# A nanobody against a DUF1893 domain

Let us begin with a phenylalanine, the only aromatic side chain in a site made of short helices and loops. It belongs to our target, a DUF1893 domain-containing protein from Muribaculaceae, and our binder is a nanobody. Every structure and binding effect I describe is computed, not measured.

Here is the target: MNRLVELLHDSGATLVVESRGEVMTFTSRGVKDLFELYTNHRELLQGARVADKVTGAGAAALMALGGVAEYHTDVISEKALSLLDRSGVAGMAEKVVPYIINRAGTGQCPLESLIGDIDNLEEIYDVIVGFMDSLCP

And here is the starting nanobody: QLQLVESGGGLVQAGGSMRLSCAASGSVENYVFGWHRQAPGKQRELVAAILNSRTGYDDSVKGRFTISRDNTKNTVYLQMNSLKVEDTAVYYCARYTRDDDYPQYWGQGTQVTVSS

This is the structural model for those sequences.
């Protein structure tokens, strides 16, 4: 895990995934890269080790649904931590926050808000699908 | 360019109700919209969000505020009930893109003042 965390911090990556002896780096914001992995390359998440910069409830749900074995994250929301703990996904976080603040500092991330108090992973996945399918201008 | 115009703000007594409207110059269907507020001396914060039939609320307003939309009028609403002095703020309508965790489009804001 220390190797993956070092790679996360030393590169421009926001997410690092080790799966089947291969290490992959990603730079997208939010849940985009985990969502792509889960929907199109789900086998890569099964038993994977994940180093993440910022983990909200959506990311936690995708890790749990994907069968991620171990995580490390720089910042995690209380909801995300609860989801990973309930799902038996082992890991640690450098910092726990009440909720994920958006990059501009203008409040809670909208995906975090739309997930709210939902605990069911499949229901959370449906919220993520709707969020990712929202129209882009 | 998408234009967002808020209306409906003003002065109201504590315990009262108020409805804000956000008229969009384009479709509101299948977009994430948020109502944000900025109280004096505080940072702007997300109060409520909507994507089609799914809604989300900040804990401080849950049960008192309701976000909704009318696709035929291209309008997003915020119904505010049981208003408190701490709800005093400028309220902004905003639209997100799917690739961003903060809004790309903002309205100019409408002042809500709750008197005791």
């Amino acid at each position: 895990m220390n190797r993956l965390v070092e790679l996360l911090h030393d590169s421009g990556a926001t997410l690092v995934v080790e799966s089947r002896g291969e290490v992959m780096t990603f730079t997208s914001r939010g849940v985009k890269d985990l969502f792509e992995l889960y929907t199109n390359h789900r086998e890569l998440l099964q038993g994977a080790r994940v180093a993440d910069k910022v983990t909200g409830a959506g990311a936690a749900a995708l890790m749990a649904l994907g069968g991620v074995a171990e995580y490390h994250t720089d910042v995690i929301s209380e909801k995300a931590l609860s989801l990973l703990d309930r799902s038996g996904v082992a890991g640690m976080a450098e910092k726990v926050v009440p909720y994920i603040i958006n990059r501009a500092g203008t409040g809670q991330c909208p995906l975090e808000s739309l997930i709210g108090d939902i605990d069911n992973l499949e229901e959370i996945y449906d919220v993520i699908v709707g969020f990712m399918d929202s129209l882009c201008p | 360019q998408l234009q967002l115009v808020e209306s409906g703000g003003g002065l109201v007594q504590a315990g009262g109700s108020m409805r804000l409207s956000c008229a969009a110059s384009g479709s509101v269907e299948n977009y994430v919209f948020g109502w944000h507020r900025q109280a004096p001396g505080k940072q702007r914060e997300l109060v409520a969000a909507i994507l089609n039939s799914r809604t989300g609320y900040d804990d401080s307003v849950k049960g008192r505020f309701t976000i909704s939309r009318d696709n035929t009028k291209n309008t997003v609403y915020l119904q505010m009930n049981s208003l408190k002095v701490e709800d005093t703020a400028v309220y902004y309508c905003a639209r997100y893109t799917r690739d961003d965790d903060y809004p790309q489009y903002w309205g100019q804001g409408t002042q809500v003042t709750v008197s005791s």

I number each chain sequentially, without an antibody numbering scheme. Our phenylalanine is target Phe131, which meets binder Val32 in CDR1. CDR2 lies against target Leu114, Val127 and Gly130, while CDR3 stretches from the target's C-terminal tail to its loops at Arg29 and Asn102. Each mutant is made from the running best, initially this design, and its substitutions carry forward only if it improves the prediction.

## The helical face and the tail

The predicted binding outcome for Val32Gln, compared with the starting design, is a loss. Valine rests against target Phe131, whereas the glutamine mutant cannot be placed on the target with confidence. A longer, polar side chain plausibly suits that ring less well, though we have no reliable structure to check.

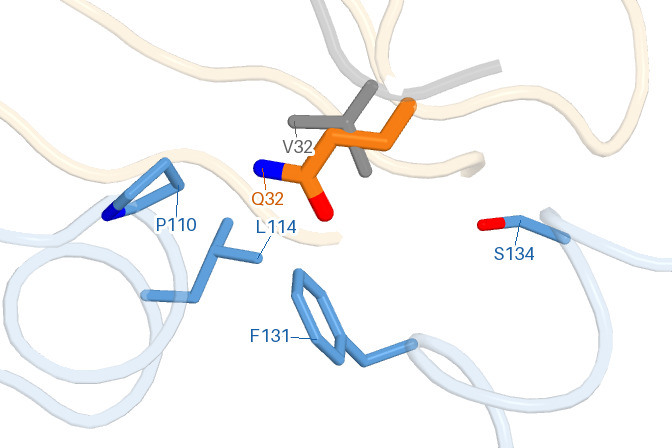
Val32Gln is shown with the old side chain in gray, the new one in orange, and target Pro110, Leu114, Phe131 and Ser134 in blue. In every panel, a dashed line is a polar contact in that particular model; the text follows the consensus of the predictions, so the two can differ.

Carrying Gly56Arg/Tyr57Arg/Asp100Lys, the binder is expected to bind worse than the running best. The two CDR2 residues originally just graze the helix at target Ser113, and Asp100 in CDR3 forms a salt bridge with target Arg29. The mutant has no trustworthy pose. Lysine could repel that arginine, but with three positive charges arriving together, we cannot single one out.

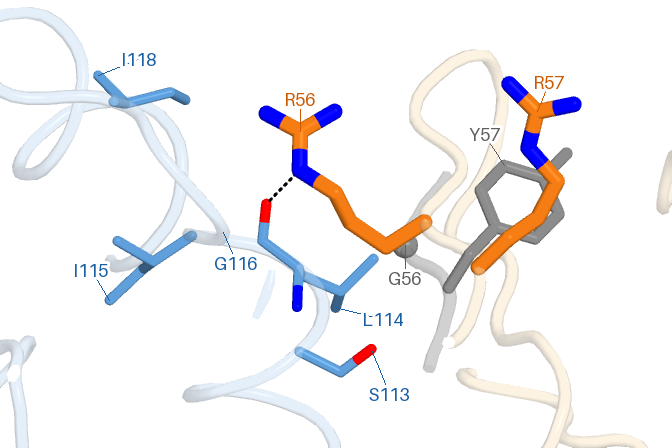
Gly56Arg/Tyr57Arg appears with target Ser113, Leu114, Gly116 and Ile118.

Modelled engagement of the target by Thr97Asp/Asp100Gln strengthens. In CDR3, Thr97 touches target Pro137, and aspartate reaches Cys136 as well. Position 100 trades its salt bridge with target Arg29 for a hydrogen bond to Arg103, and binder Asp101 gains a backbone hydrogen bond to target Asn102. Either substitution could be responsible, and both enter the running best.

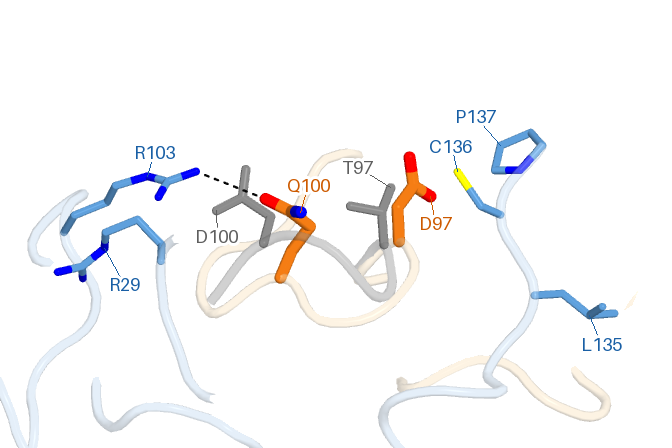
Thr97Asp/Asp100Gln is drawn with target Arg29, Arg103, Cys136 and Pro137.

In silico, Tyr96Phe should leave affinity about where it is. Both rings at this CDR3 position lie against target Pro110, which suggests that the hydroxyl adds little. Binder Gln100 loses its hydrogen bond to target Arg103 without evident cost. Tyrosine stays.

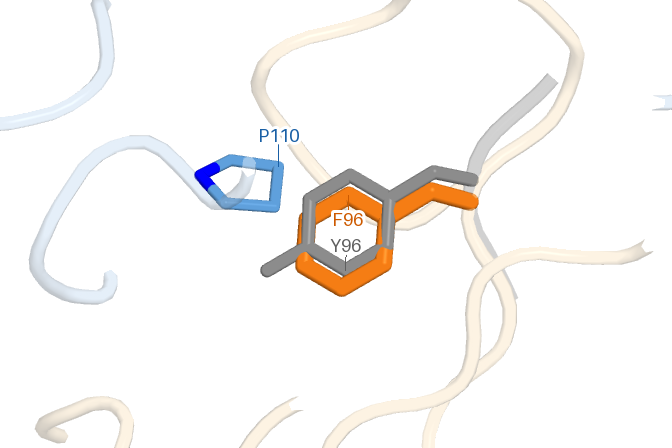
Tyr96Phe is shown beside target Pro110.

Predicted affinity after Ile50Val/Leu51Phe falls far below that of the running best. In CDR2, Ile50 only brushes target Leu114, but Leu51 nestles among Leu114, Gly130 and Phe131. A rigid ring may be too bulky there, although the mutant's placement is uncertain and the valine is not tested separately.

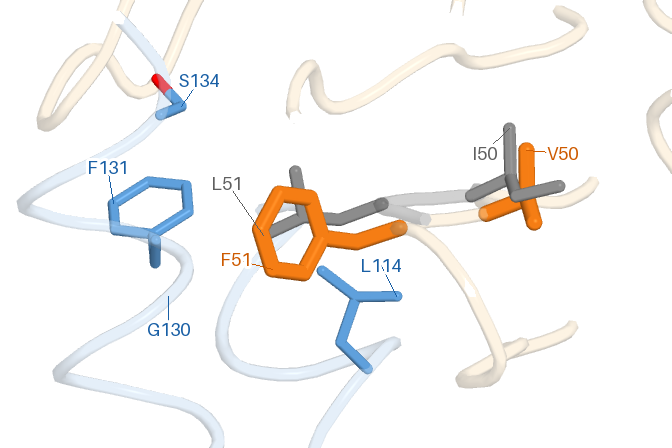
Ile50Val/Leu51Phe appears with target Leu114, Gly130, Phe131 and Ser134.

## The rim of the interface

The computed verdict on Asn30Gly/Arg98Tyr is affinity-neutral. Asn30 in CDR1 shares a backbone hydrogen bond with target Leu135, while Arg98 in CDR3 touches Met132, Ser134 and Cys136 and bonds to the Ser134 backbone. Their replacements hardly reach the target, and binder Tyr31 and Leu46 lose contacts too. These losses do not explain the even result, and neither substitution is kept.

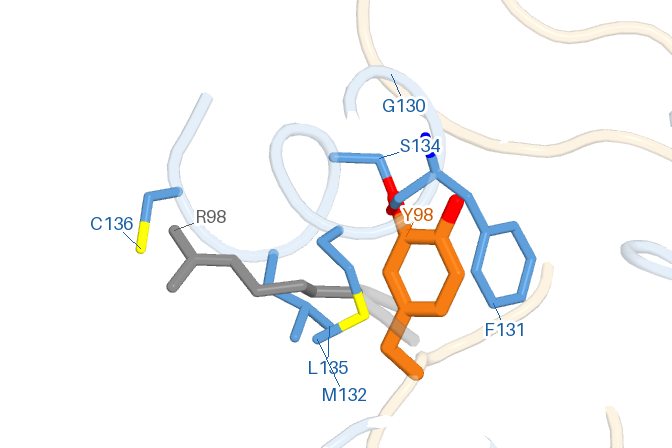
Arg98Tyr is drawn with target Met132, Ser134, Leu135 and Cys136.

For Tyr57Ser, the predicted outcome against the running best is a wash. Both side chains merely skim target Ser113, so the aromatic ring seems dispensable at this edge of CDR2.

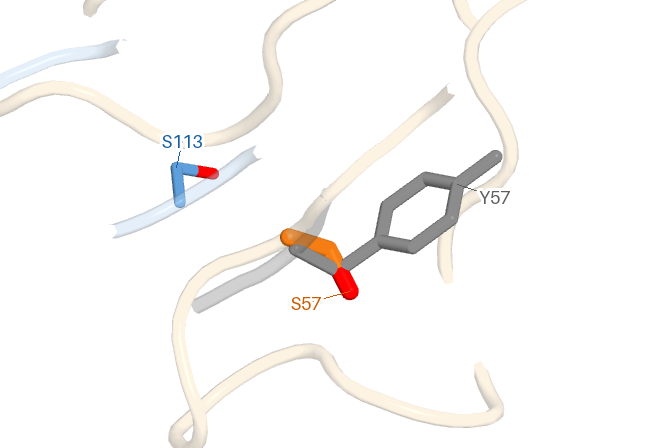
Tyr57Ser is shown beside target Ser113.

Carrying Asn30Gly alone, the binder is modelled to bind like the running best. Glycine gives up the close fit against target Leu135 but retains the hydrogen bond between their backbones, which needs no side chain. Asparagine remains.

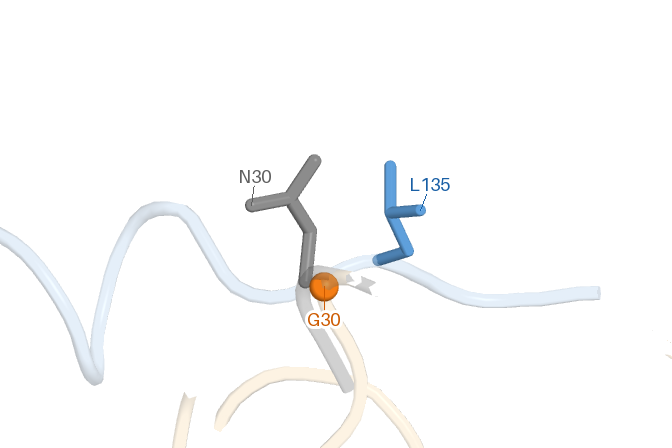
Asn30Gly appears next to target Leu135.

Predicted engagement by Asn30Met/Tyr57Asn/Asp101Val wanes sharply. Alongside the two rim positions, this changes Asp101 in CDR3, which touches target Asn102 and Cys109 and hydrogen-bonds to Asn102 and the Arg103 backbone. Valine's side chain cannot hydrogen-bond, which is one possible cause, but no dependable pose emerges and the three effects cannot be separated.

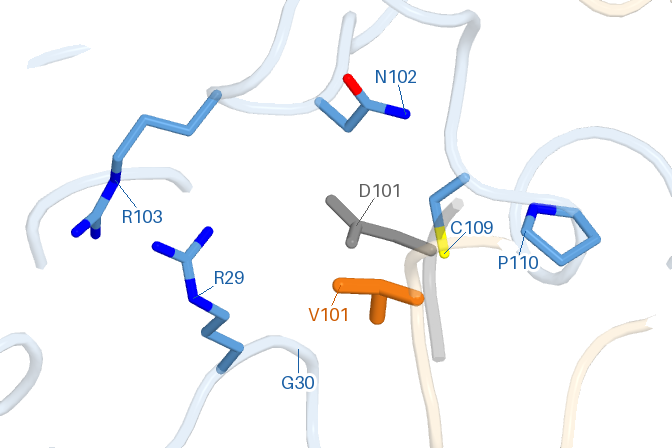
Asp101Val is drawn with target Arg29, Asn102, Arg103 and Cys109.

In silico, Tyr57Ile should raise affinity for the target. Isoleucine, like tyrosine and serine, makes only glancing contact with target Ser113, so the contacts do not explain the gain. Ile57 joins the running best.

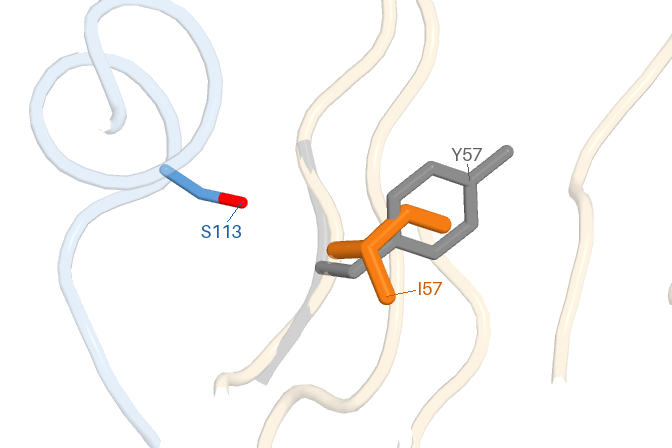
Tyr57Ile is shown beside target Ser113.

Following Arg98Tyr on its own, predicted affinity increases. Arginine lies along target Met132 and Ser134, whereas tyrosine scarcely meets Leu135, and binder Asn30 and Tyr31 let go of that leucine. In exchange, binder Val32, His36 and Leu51 reach target Pro110, Thr106 and Ser134, respectively, so the nanobody may be settling differently. Tyr98 is carried forward. Recall that it was neutral alongside Gly30 and Tyr57, so its benefit appears to depend on context.

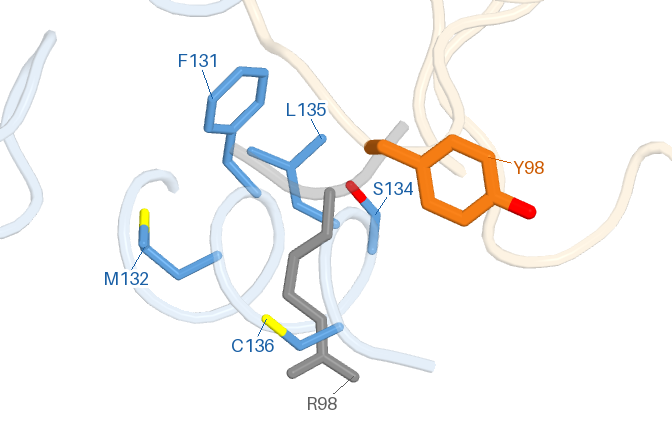
Arg98Tyr appears with target Phe131, Met132, Ser134 and Leu135.

## CDR3, the target loops and the neighboring helices

The computed verdict on Gln100Glu is strongly affinity-reducing. Glutamine sits against target Cys109 and Phe131, while glutamate forms a salt bridge with Arg103 instead. Meanwhile, binder Val32 and Ala49 lose target Pro110 and Leu114, and framework Arg44 loses its backbone hydrogen bond to target Gly107. A new salt bridge, it seems, need not repay what is lost around it.

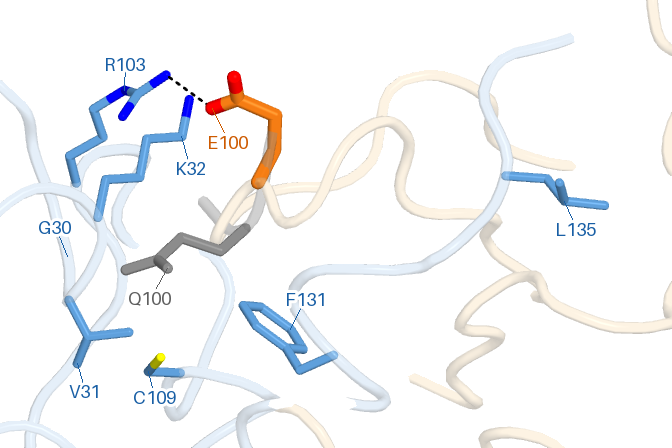
Gln100Glu is drawn with target Val31, Lys32, Arg103, Cys109 and Phe131.

The predicted outcome for Gln100Glu/Asp101Glu/Tyr102Leu, against the same running best, is a large gain. This time Glu100 tucks among target Gly30, Val31, Phe131 and Leu135 and hydrogen-bonds to the backbone of Val31 and Lys32. Those two residues begin a helix, where free amide groups typically welcome a carboxylate.

Binder Glu101, one carbon longer than aspartate, keeps the bond to the target Arg103 backbone and adds a salt bridge to its side chain, which binder Asp99 now pairs with too. Leu102 touches target Asn102 as well as tyrosine's partners, Arg103 and Ala104, although binder Val32 and His36 lose contacts. Since Glu100 alone fares so poorly, I infer that its neighbors change how it sits. All three substitutions enter the running best.

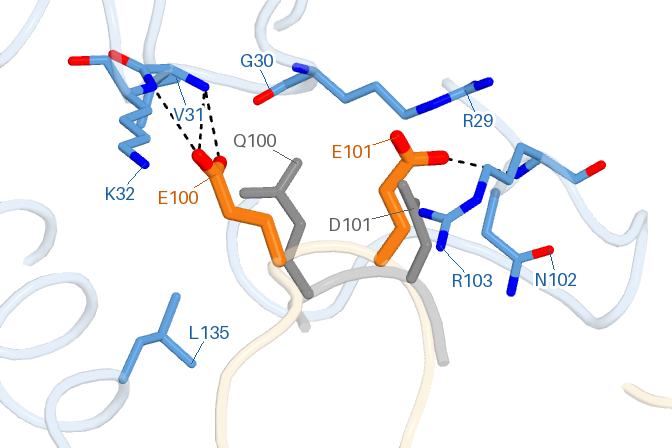
Gln100Glu/Asp101Glu is shown with target Gly30, Val31, Lys32, Asn102 and Arg103.

Carrying Asp97Asn, the binder is expected to bind far worse than the running best. Both side chains only brush the target near Leu135, so direct contacts explain little. Further along CDR3, however, Glu100 and Glu101 lose their hydrogen bonds to the backbone of target Lys32 and Arg103. Aspartate may help hold the loop in shape, and it stays.

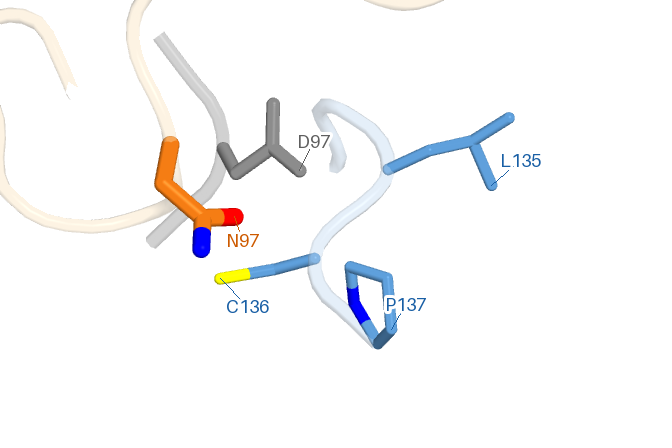
Asp97Asn appears with target Leu135, Cys136 and Pro137.

Modelled engagement by Leu51Ile weakens greatly. Back in CDR2, leucine spans target Leu114, Gly130, Phe131 and Ser134, while isoleucine retains only Leu114, and binder Glu101 loses its salt bridge to target Arg103. The two side chains are hydrophobic isomers, so shape is the likely issue: isoleucine branches closer to the backbone and fills the space differently.

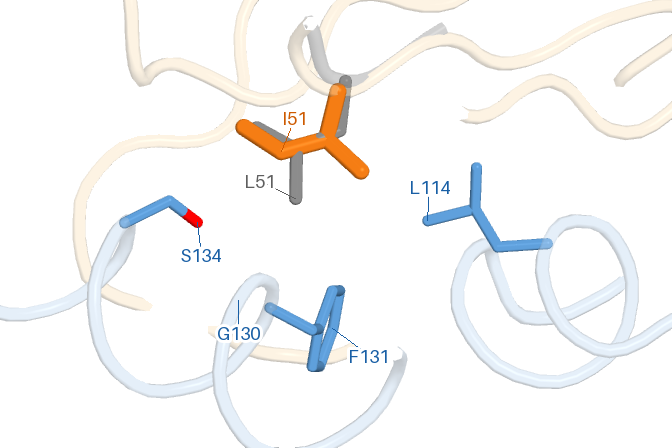
Leu51Ile is drawn with target Leu114, Gly130, Phe131 and Ser134.

In silico, Glu101Arg should lower affinity by a wide margin. Glutamate holds target Arg103 through both side chain and backbone. Arginine still touches that residue but puts like charges together, and binder Glu100 loses its bond to target Lys32. Repulsion probably outweighs the new framework contacts with target Thr106 and Gly107.

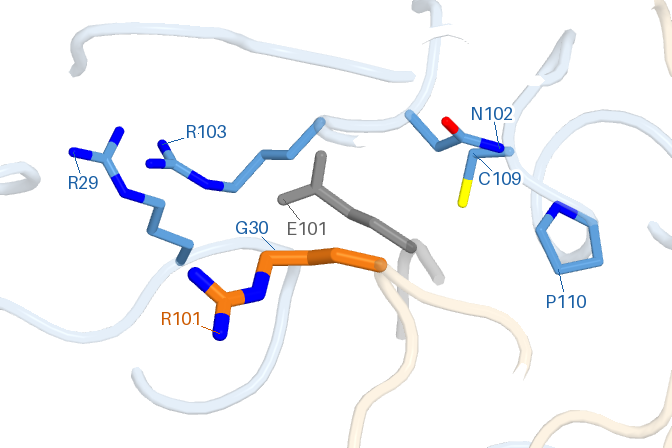
Glu101Arg is shown with target Arg29, Asn102, Arg103 and Cys109.

Following Asn30Gly/Leu102Tyr, predicted affinity decreases relative to the running best. Position 30 just grazes target Ser134 either way. Leu102 covers target Asn102, Arg103 and Ala104, but tyrosine keeps only Ala104. Despite some new contacts with target Pro110 and Thr106, binder Asp99 loses its salt bridge and Leu51 slips off target Leu114 and Phe131. Tyrosine is the likelier cause, since Asn30Gly alone was neutral, though in an earlier background.

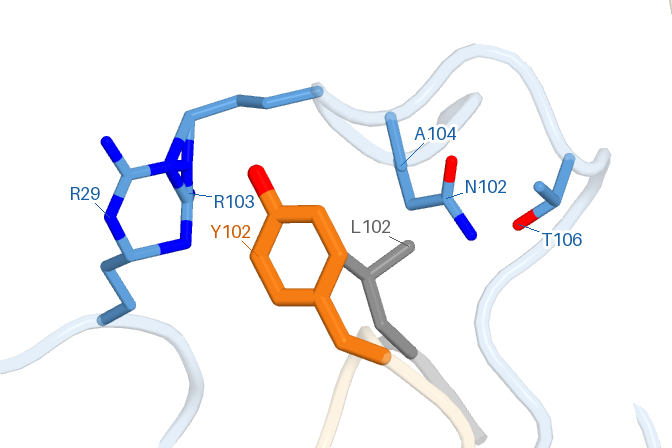
Leu102Tyr appears with target Asn102, Arg103, Ala104 and Thr106.

## The whole interface

The best design overall carries Tyr57Ile/Thr97Asp/Arg98Tyr/Asp100Glu/Asp101Glu/Tyr102Leu. It is predicted to bind far better than the starting nanobody, and its interface is modelled with confidence.

Here is its sequence: QLQLVESGGGLVQAGGSMRLSCAASGSVENYVFGWHRQAPGKQRELVAAILNSRTGIDDSVKGRFTISRDNTKNTVYLQMNSLKVEDTAVYYCARYDYDEELPQYWGQGTQVTVSS

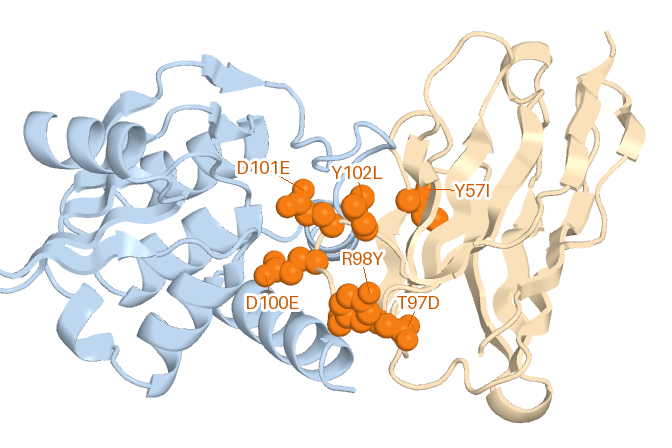
The whole final complex shows the target in pale blue and the binder in pale orange, with side chains that differ from the start as orange spheres.

So what does this target want? On the helical face, the predictions favor well-fitted hydrophobic side chains: binder Val32 against target Phe131, Leu51 between target Leu114 and Phe131, and tyrosine or phenylalanine at 96 over target Pro110. Binder Arg54 and Lys62 add salt bridges to target Glu123 and Asp117, though no mutant tests them.

In CDR3, they favor an acidic stretch, with Asp99 and Glu101 pairing with target Arg103, Glu100 meeting the backbone of target Val31 and Lys32, and Leu102 alongside. Treat positions 100 to 102 as a set. At the rim, binder Ile57, Asp97 and Tyr98 are preferred despite little direct contact.

The predictions argue against glutamine at 32, isoleucine at 51, asparagine at 97, a positive charge at 101, and glutamate at 100 without its accompanying substitutions. Several of those changes look conservative, so judge each side chain by its shape, its charge and its effect on its neighbors.